# Designing a minibinder against Sigma-70 region 4

How can a small helical protein grip a surface that mixes charged and nonpolar groups? The site here, on Sigma-70 region 4 from Saccharopolyspora, places a helix bearing acidic and sulfur-containing side chains beside a strand and loops with aromatic and basic ones. Covering such a surface sheds water from the nonpolar groups, but can leave the charged ones needing partners.

Target sequence: MVGTVTTYRVEVERGKKYWTVYVPAVDRWTQARKVSEIGEMAQDLIECMLDVPAAEIELDIHIDLPAEVQERLDRAEALRAEAAQAQGKAAEELRGAAATLHDIGLSMREIGQVLGVSYQRAHQLVSGGRQAA

Starting binder, 85 residues: MSLEKYYSKLTKEELEAFLEYRDTFEKILEFAKEKGVEIESVSDLLLFLKKIAKENPIAKELRKAIYENPNVMRAFDKILEGMNQ

The two are predicted to dock like this:
Amino acid sequence: MVGTVTTYRVEVERGKKYWTVYVPAVDRWTQARKVSEIGEMAQDLIECMLDVPAAEIELDIHIDLPAEVQERLDRAEALRAEAAQAQGKAAEELRGAAATLHDIGLSMREIGQVLGVSYQRAHQLVSGGRQAA
Amino acid sequence: MSLEKYYSKLTKEELEAFLEYRDTFEKILEFAKEKGVEIESVSDLLLFLKKIAKENPIAKELRKAIYENPNVMRAFDKILEGMNQ
């Protein structure tokens, strides 16, 4: 680990022609033409004003967005989380199906054929390969 | 180069701050032009200054002055805006 790594809050809002980038810890601002440049410009400000190397800088970037935009982003994140949970539940059900088929006497080959998965995948499902699912 | 036509957009404080660094600003812009680097904004200027600061102490000092004094940053922003219209 390099020296002490400090996390700096970065407050960003849209100005007339550029993003206004403020770093409270140094009480100074810079600007960025593109969102992709915000991190580099904030780091440059901190490096210059505090004379610290880039390796000791982490950024906690907060962009001031219109409420509607933030709400849409929050909903998209929630939907992605729901999709991940649904995929996890589907994998759990498939493991249960494989386990049931195994309990009633099907071979791993037969389980793979019934479930439409490879022999190796059928083995993972029956043996409780939770990390693979 | 004559930058006086842009001074009307500056407050008194911005103009005073700009004049302290005018010669340096002009030299840096000429150097950027020689290197084929377009500087249309203060962020362009700051990134260029960062790039050459290791080998150019004047660039290091100007970069710090822009960050330390909001009047310098605002003046350079307004001057560059005028030059690129």
């Amino acid at each position: 680990m390099v020296g002490t790594v400090t996390t700096y809050r970065v407050e960003v809002e849209r100005g007339k022609k550029y993003w206004t980038v403020y770093v409270p810890a140094v009480d100074r601002w810079t600007q960025a033409r593109k969102v992709s440049e915000i991190g580099e410009m904030a780091q440059d400000l901190i490096e210059c004003m505090l004379d610290v190397p880039a390796a000791e800088i982490e950024l906690d970037i907060h962009i001031d967005l219109p409420a509607e935009v933030q709400e849409r982003l929050d909903r998209a994140e929630a939907l992605r989380a729901e999709a991940a949970q649904a995929q996890g539940k589907a994998a759990e059900e498939l493991r249960g199906a494989a386990a049931t088929l195994h309990d009633i006497g099907l071979s791993m080959r037969e389980i793979g054929q019934v479930l439409g998965v490879s022999y190796q995948r059928a083995h993972q499902l029956v043996s409780g390969g939770r990390q693979a699912a | 180069m004559s930058l006086e036509k842009y001074y009307s957009k500056l407050t008194k404080e911005e103009l005073e701050a700009f004049l302290e660094y005018r010669d340096t600003f002009e030299k840096i812009l000429e150097f950027a032009k020689e290197k084929g680097v377009e500087i249309e904004s203060v962020s362009d200027l700051l990134l260029f200054l960062k790039k050459i600061a290791k080998e150019n102490p004047i660039a290091k000092e100007l970069r710090k002055a822009i960050y330390e004094n909001p009047n310098v940053m605002r003046a350079f922003d307004k001057i560059l805006e005028g030059m690129n219209q």

All structures and outcomes here are computed predictions, not laboratory measurements. Each round edits the incumbent, the best design so far, and is judged against it. Residues belong to the binder unless marked as the target's.

## Round 1: L47→K/E68→L

Would the binder bind better or worse after L47→K/E68→L? Better, by prediction, and both edits are carried forward. In helix 3, L47 lies against target E40 and M41. Lysine keeps the M41 contact and adds a salt bridge to target E37, plausibly suiting a nonpolar spot edged with acids. Position 68, in helix 4, touches target M49 either way. This round alone cannot divide the credit.

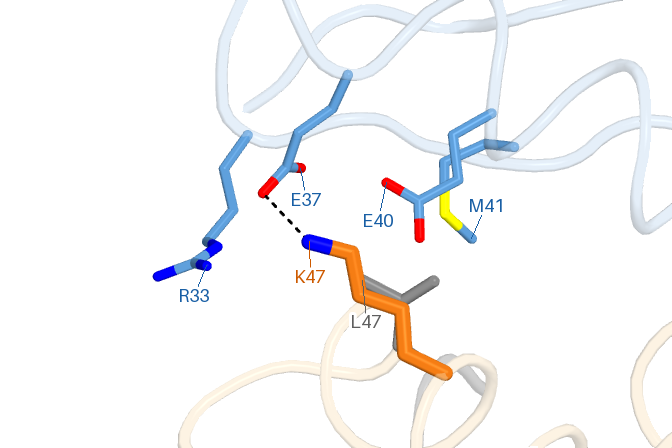
L47→K beside target R33, E37, E40 and M41, with the old side chain gray, the new one orange and target residues blue. Dashes in these pictures mark polar contacts in a single prediction; some don't hold up in repeat predictions, and the text doesn't count them.

## Round 2: S41→A

Is S41→A harmful or helpful? Helpful, the prediction says, so alanine joins the incumbent. This loop residue, just before helix 3, rests on target R33 as serine and also reaches target Y18 as alanine. A small nonpolar group may settle there more easily than a hydroxyl.

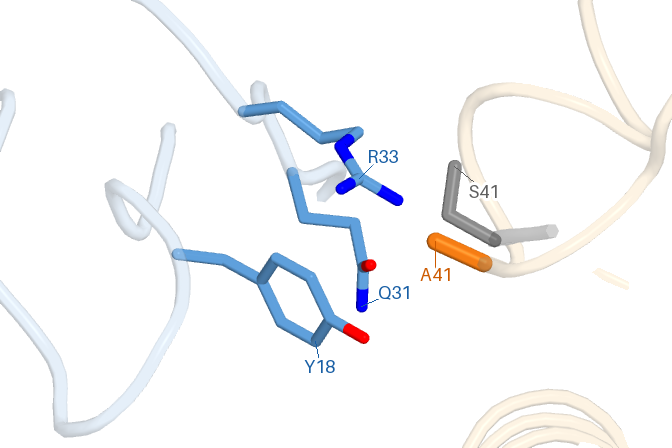
S41→A near target Y18, Q31 and R33.

## Round 3: S8→G/K47→L/L68→E

Is binding worse or better with S8→G/K47→L/L68→E? Predicted binding is worse, and the incumbent stays. Leucine at 47 gives up the salt bridges that lysine now makes to target E37 and E40, a likely cost. Position 68 still touches target M49, while position 8, in helix 1, has no lasting target contact.

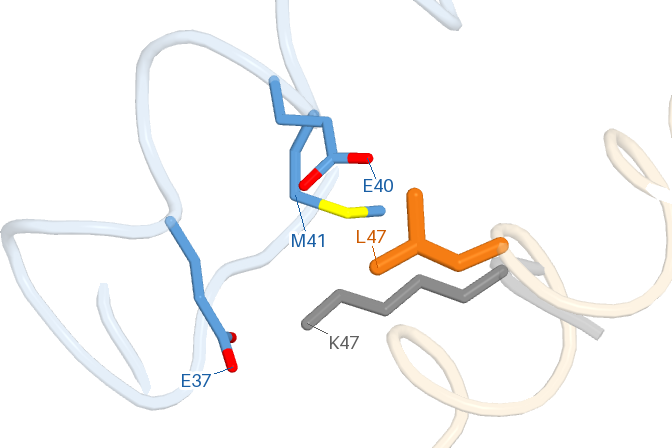
K47→L beside target E37, E40 and M41.

## Round 4: M73→L/R74→D

Can M73→L/R74→D be made without losing binding? No, binding is expected to drop, and the pair is set aside. In helix 5, M73 only grazes target W29 and T30; leucine does likewise and also brushes target Q31. Position 74 stays off the target. These contacts do not explain the loss.

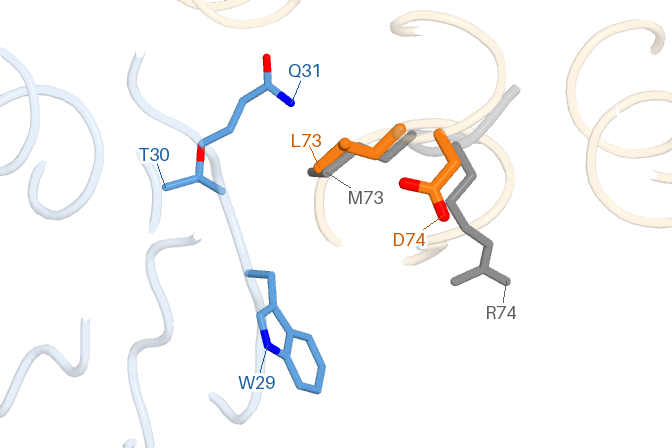
M73→L/R74→D near target W29, T30 and Q31.

## Round 5: K64→E/Y67→I

Could K64→E/Y67→I give the binder a tighter hold? No, the modelled hold is far looser. Y67, in helix 4, lies against target T30, D44, L45, C48 and M49, hydrogen-bonds to target D44 and makes a backbone hydrogen bond with target R28. Isoleucine keeps only the contacts with target L45 and C48. Losing the ring and hydroxyl probably matters, though E64 also loses touch with target M49 and brings negative charge near an acidic helix.

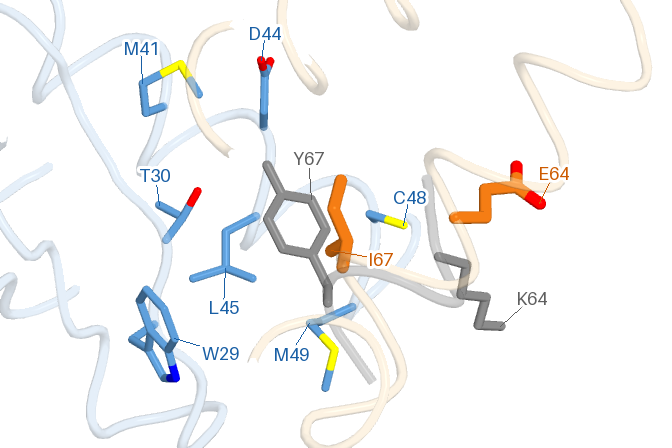
K64→E/Y67→I with target W29, T30, M41, D44, L45, C48 and M49.

## Round 6: T24→A/V72→L/R74→D

Is binding better after T24→A/V72→L/R74→D, or not? Better, as computed, and this becomes the incumbent. Position 24 in helix 2 and positions 72 and 74 in helix 5 have no lasting target contact before or after. The benefit may come through the binder's own fold, but the contacts do not explain it, and no single edit can claim it.

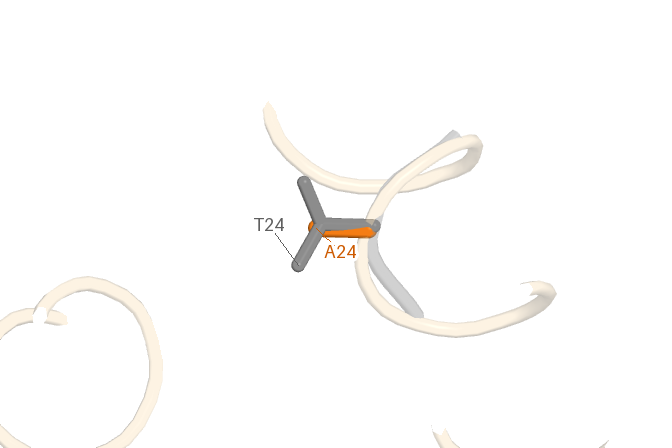
T24→A, with no target residue close enough to draw.

## Round 7: T11→S/M73→L

Would the binder bind better or worse after T11→S/M73→L? Neither; predicted binding is similar, so the incumbent stands. Loop position 11 stays clear of the target. M73 now rests on target T30, whereas leucine only skims target W29 and T30, suggesting that close packing here matters little.

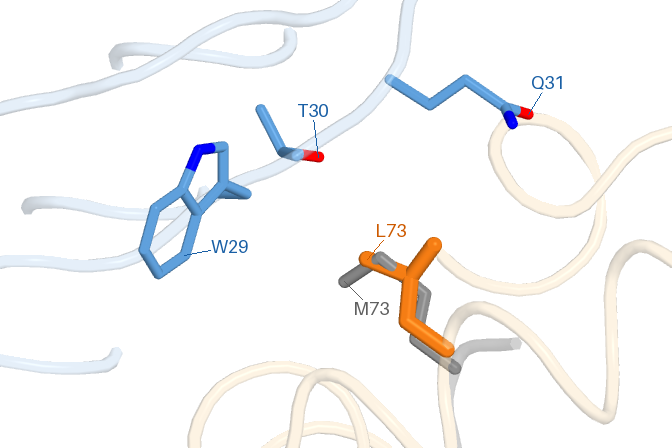
M73→L near target W29, T30 and Q31.

## Round 8: M73→N/D77→E/E81→A

Is M73→N/D77→E/E81→A harmful or helpful? Very harmful, according to the prediction. In helix 5, D77 and E81 both form salt bridges with target K17. E77 instead touches target Y18 and hydrogen-bonds to target Q31, while A81 loses contact. N73 trades packing on target T30 for a hydrogen bond to target Q31. The new bonds may be poor compensation for the lost charge pairs, though no edit is isolated.

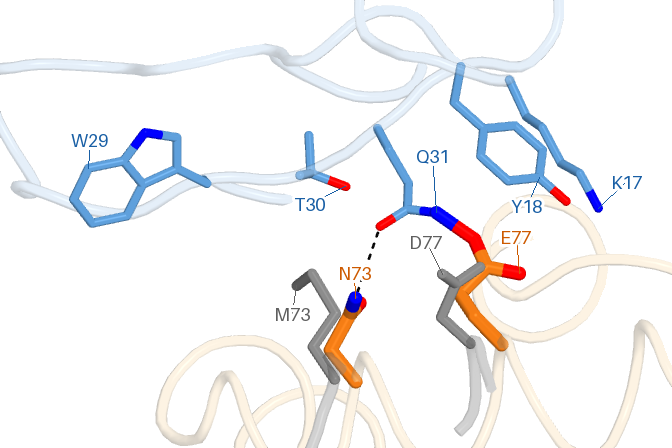
M73→N and D77→E with target K17, Y18, W29, T30 and Q31.

## Round 9: D44→I

Is binding worse or better with D44→I? Far worse in the prediction, which finds no reliable placement for the binder. Binder D44, in helix 3, forms a salt bridge with target R33. Isoleucine cannot pair with arginine, and that loss seems to outweigh any relief from removing a negative charge near target E37.

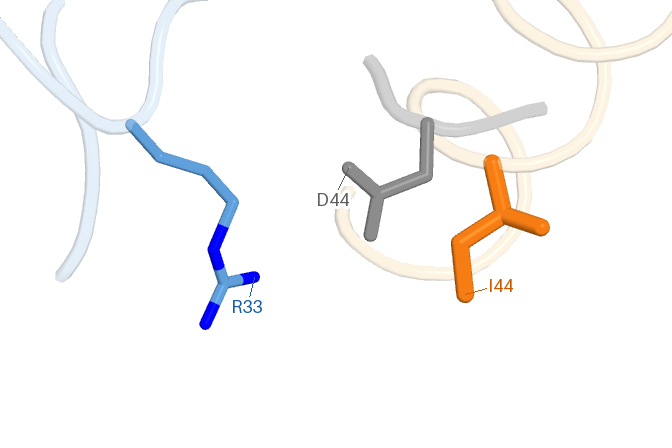
Binder D44→I beside target R33.

## Round 10: S43→I/Y67→W

Can S43→I/Y67→W be made without losing binding? No, predicted binding falls steeply, and the complex has no convincing arrangement. S43, in helix 3, sits against target M41, while Y67 hydrogen-bonds to target T30 and D44. Both replacements add bulk and remove a hydroxyl, so crowding or lost polar bonds could be responsible.

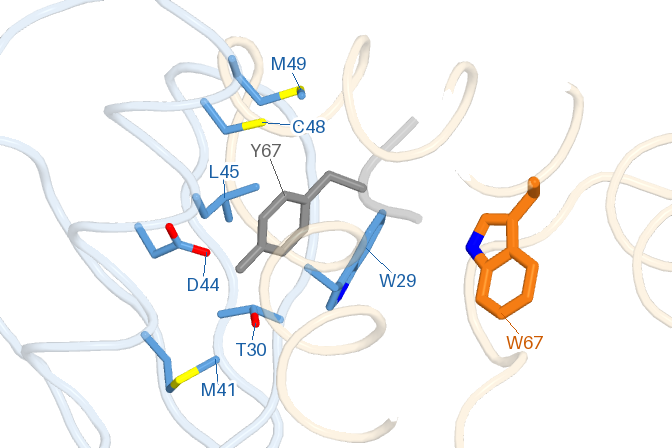
Y67→W laid onto the incumbent's pose, with target W29, T30, M41, D44, L45, C48 and M49.

## Round 11: V42→F/L68→M

Could V42→F/L68→M tighten the hold? No, a much looser hold is predicted. Position 42, in helix 3, still touches target Q31, and position 68 still touches target M49. Elsewhere, E40 and A41 lose target R33, and Y67 loses its packing against target T30. The phenyl ring may shift the binder, although it is not tested alone.

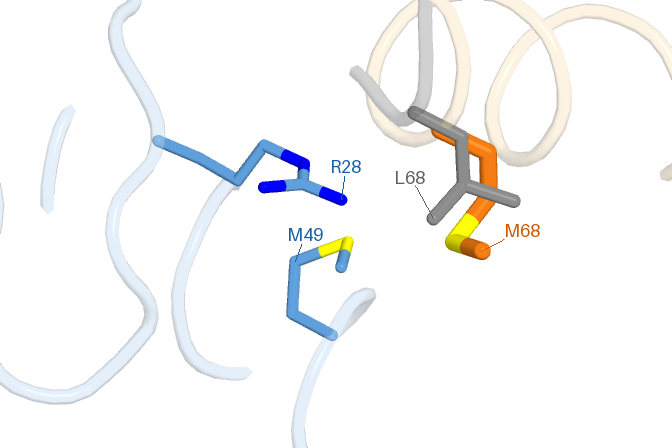
L68→M beside target R28 and M49.

## Round 12: M73→L

Is binding better after M73→L, or not? Not better; it is computed to be about the same, and methionine stays. Leucine again swaps packing on target T30 for glancing contact with target W29 and T30. Since this edit is neutral here and R74→D belongs to the incumbent, the loss in round 4 may depend on the surrounding sequence.

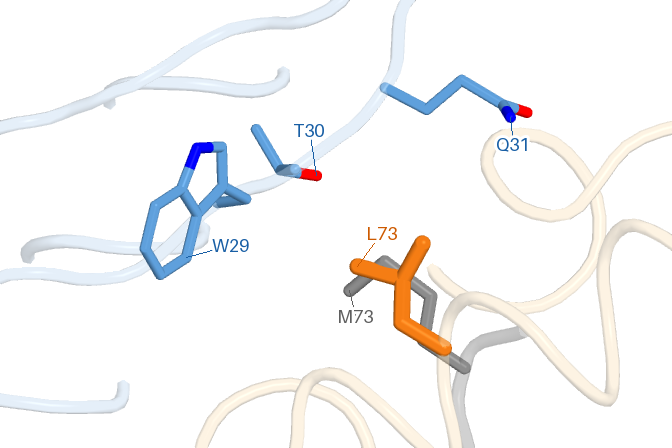
M73→L alongside target W29, T30 and Q31.

## Round 13: A41→Y/S43→W/R63→W

Would the binder bind better or worse after A41→Y/S43→W/R63→W? Far worse, by prediction. Y41 keeps contact with target R33, and W43 touches it as well as target M41, but binder E40 loses its salt bridge to that arginine. In helix 4, W63 still meets target C48, yet offers target D44 a hydrogen bond where R63 offers a salt bridge. Large rings seem a poor trade for charge pairs.

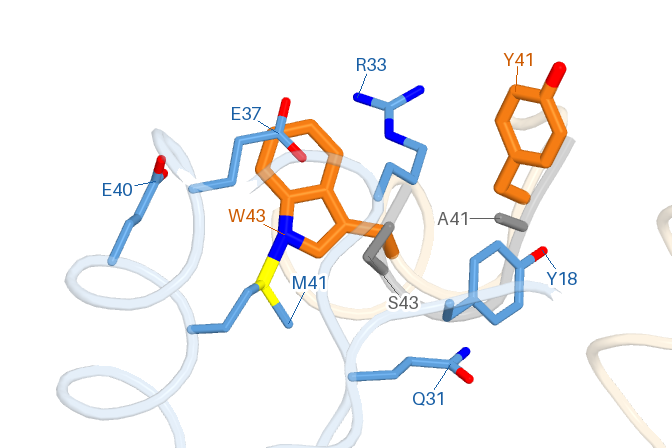
A41→Y and S43→W with target Y18, Q31, R33, E37, E40 and M41.

## Round 14: Y67→H

Is Y67→H harmful or helpful? Harmful, the model suggests. Histidine keeps the hydrogen bond to target D44 and contact with target L45 and C48, but loses target R28, T30 and M49. The shorter side chain apparently cannot span from the target's helix to its strand. New salt bridges, from R63 to target E47 and from K64 to target D51, do not make up the difference.

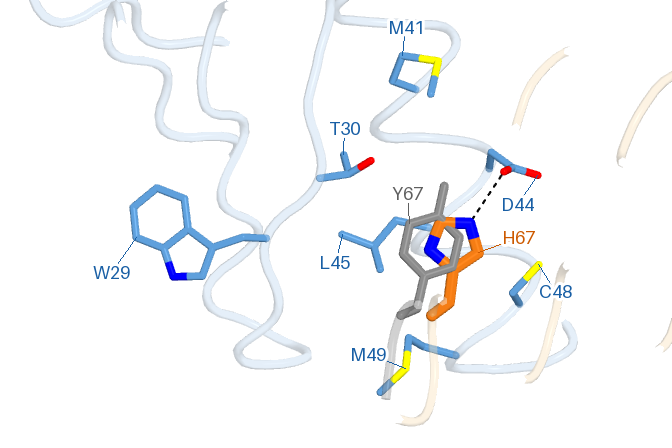
Y67→H with target W29, T30, M41, D44, L45, C48 and M49.

## Round 15: L68→E

Is binding worse or better with L68→E? Neither; predicted binding is essentially unchanged, and leucine stays. Glutamate still lies against target M49 and adds a backbone hydrogen bond with target R28. This tolerance suggests that position 47 is the likelier source of both the gain in round 1 and the loss in round 3.

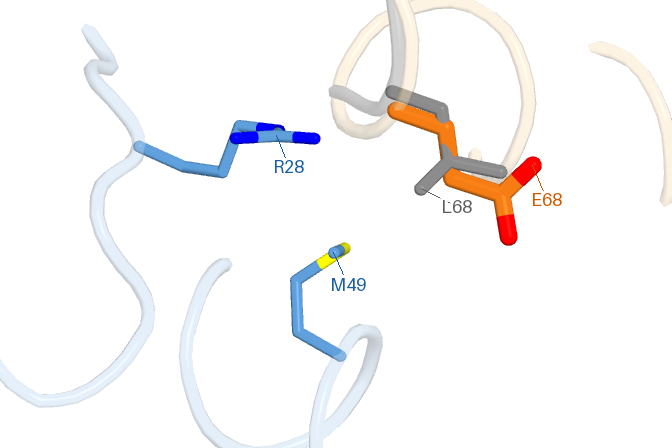
L68→E beside target R28 and M49.

## Round 16: A41→T/R63→F

Can A41→T/R63→F be made without losing binding? No, a large drop is expected. T41 touches target Y18 in place of target R33. F63 lies against target D44 and C48 but cannot form the salt bridge that R63 makes with that aspartate. As in round 13, losing the charge is a plausible cause, but position 41 changes both times too.

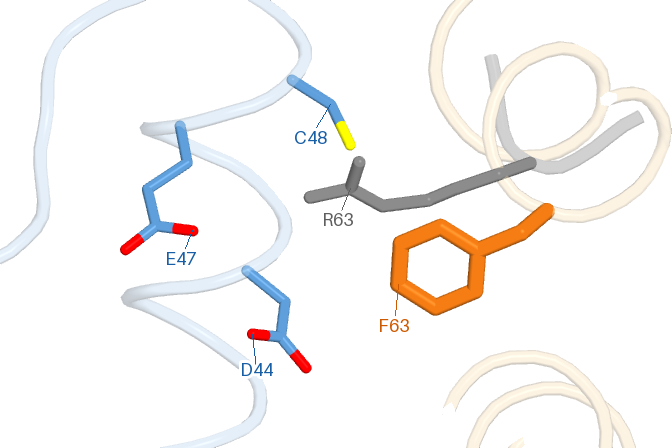
R63→F beside target D44, E47 and C48.

## Round 17: Y67→E

Could Y67→E give a tighter hold? No, the predicted hold is far weaker, with no dependable binding arrangement. Glutamate removes the ring that covers target L45, C48 and M49 and would put negative charge beside target D44. Lost packing and repulsion probably act together.

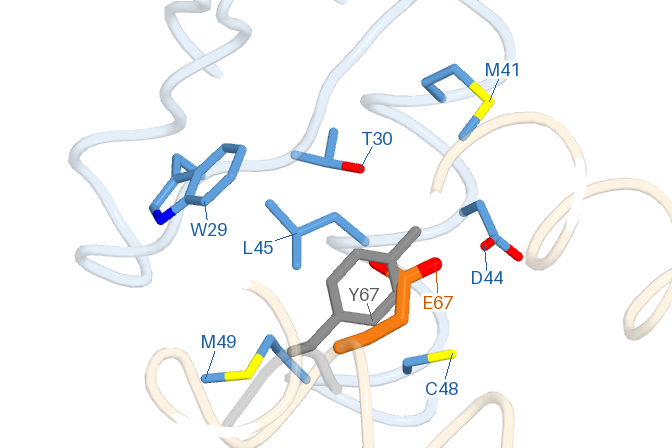
Y67→E with target W29, T30, M41, D44, L45, C48 and M49.

## Round 18: L46→Y

Is binding better after L46→Y, or not? It is predicted to be much worse, and the binder finds no clear position on the target. L46, in helix 3, rests against target M41. Tyrosine is larger and carries a hydroxyl, so it may not fit a space that suits leucine.

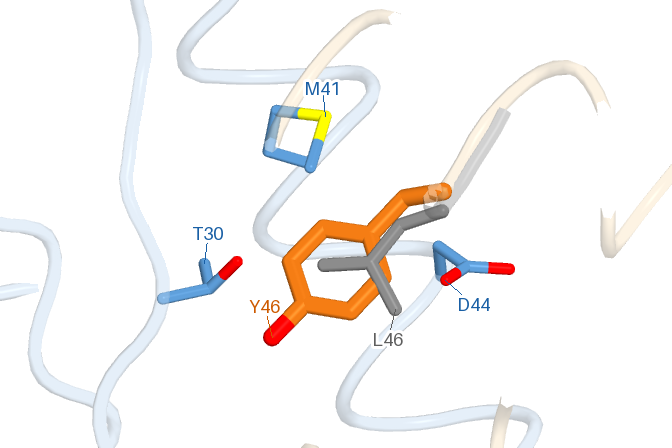
L46→Y near target T30, M41 and D44.

## Round 19: D44→Y/L46→W

Would the binder bind better or worse after D44→Y/L46→W? Far worse, as modelled, again without a trustworthy complex. Y44 removes the charge that pairs with target R33, and W46 puts a large ring where leucine meets target M41. Rounds 9 and 18 suggest that either change could be enough.

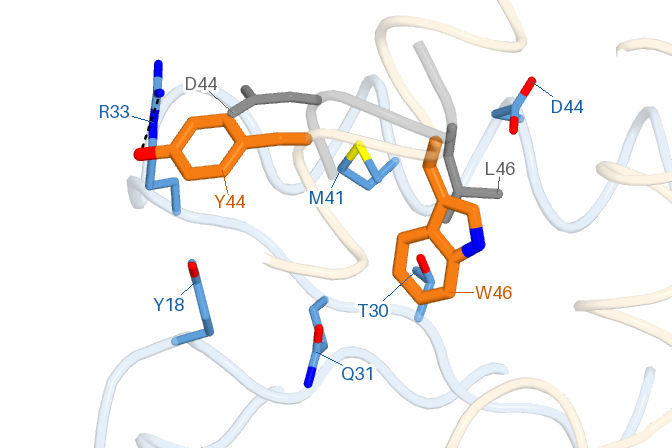
Binder D44→Y/L46→W with target Y18, T30, Q31, R33, M41 and D44.

## What this target wants from a binder

The best design is the incumbent from round 6, carrying T24→A/S41→A/L47→K/E68→L/V72→L/R74→D. Its interface is confidently modelled, and it is predicted to bind far better than the start.

Final binder: MSLEKYYSKLTKEELEAFLEYRDAFEKILEFAKEKGVEIEAVSDLLKFLKKIAKENPIAKELRKAIYLNPNLMDAFDKILEGMNQ

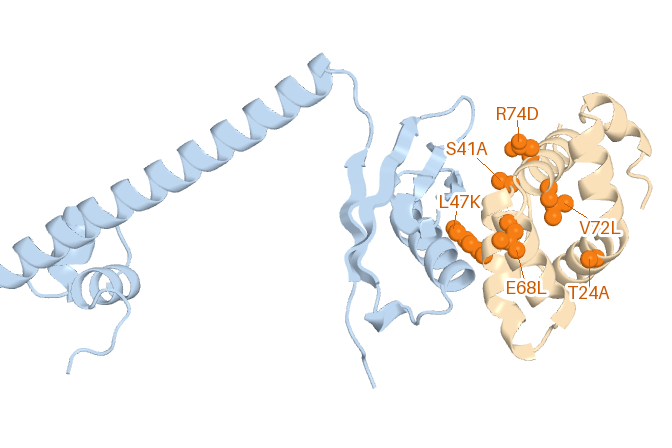
The final complex, with the target pale blue, the binder pale orange and side chains that differ from the start as orange spheres.

The predictions favor a snug nonpolar center ringed by complementary charges. Tyrosine at 67 links the target's strand and helix through both packing and hydrogen bonds, while leucine at 46 suits target M41. Around them, the favored pattern is aspartate at 44 for target R33 and lysine at 47 for target E37 and E40. Arginine at 63 for target D44, and acids at 77 and 81 for target K17, also appear worth keeping, though that evidence comes from combined edits.

Alanine is favored at 41, and small side chains look safest at 42 and 43. There is more freedom at 68, which accepts leucine or glutamate, and at 73, which accepts methionine or leucine in the final design. The predictions argue against adding bulky rings along helix 3, trading salt bridges for nonpolar contact, and replacing Y67.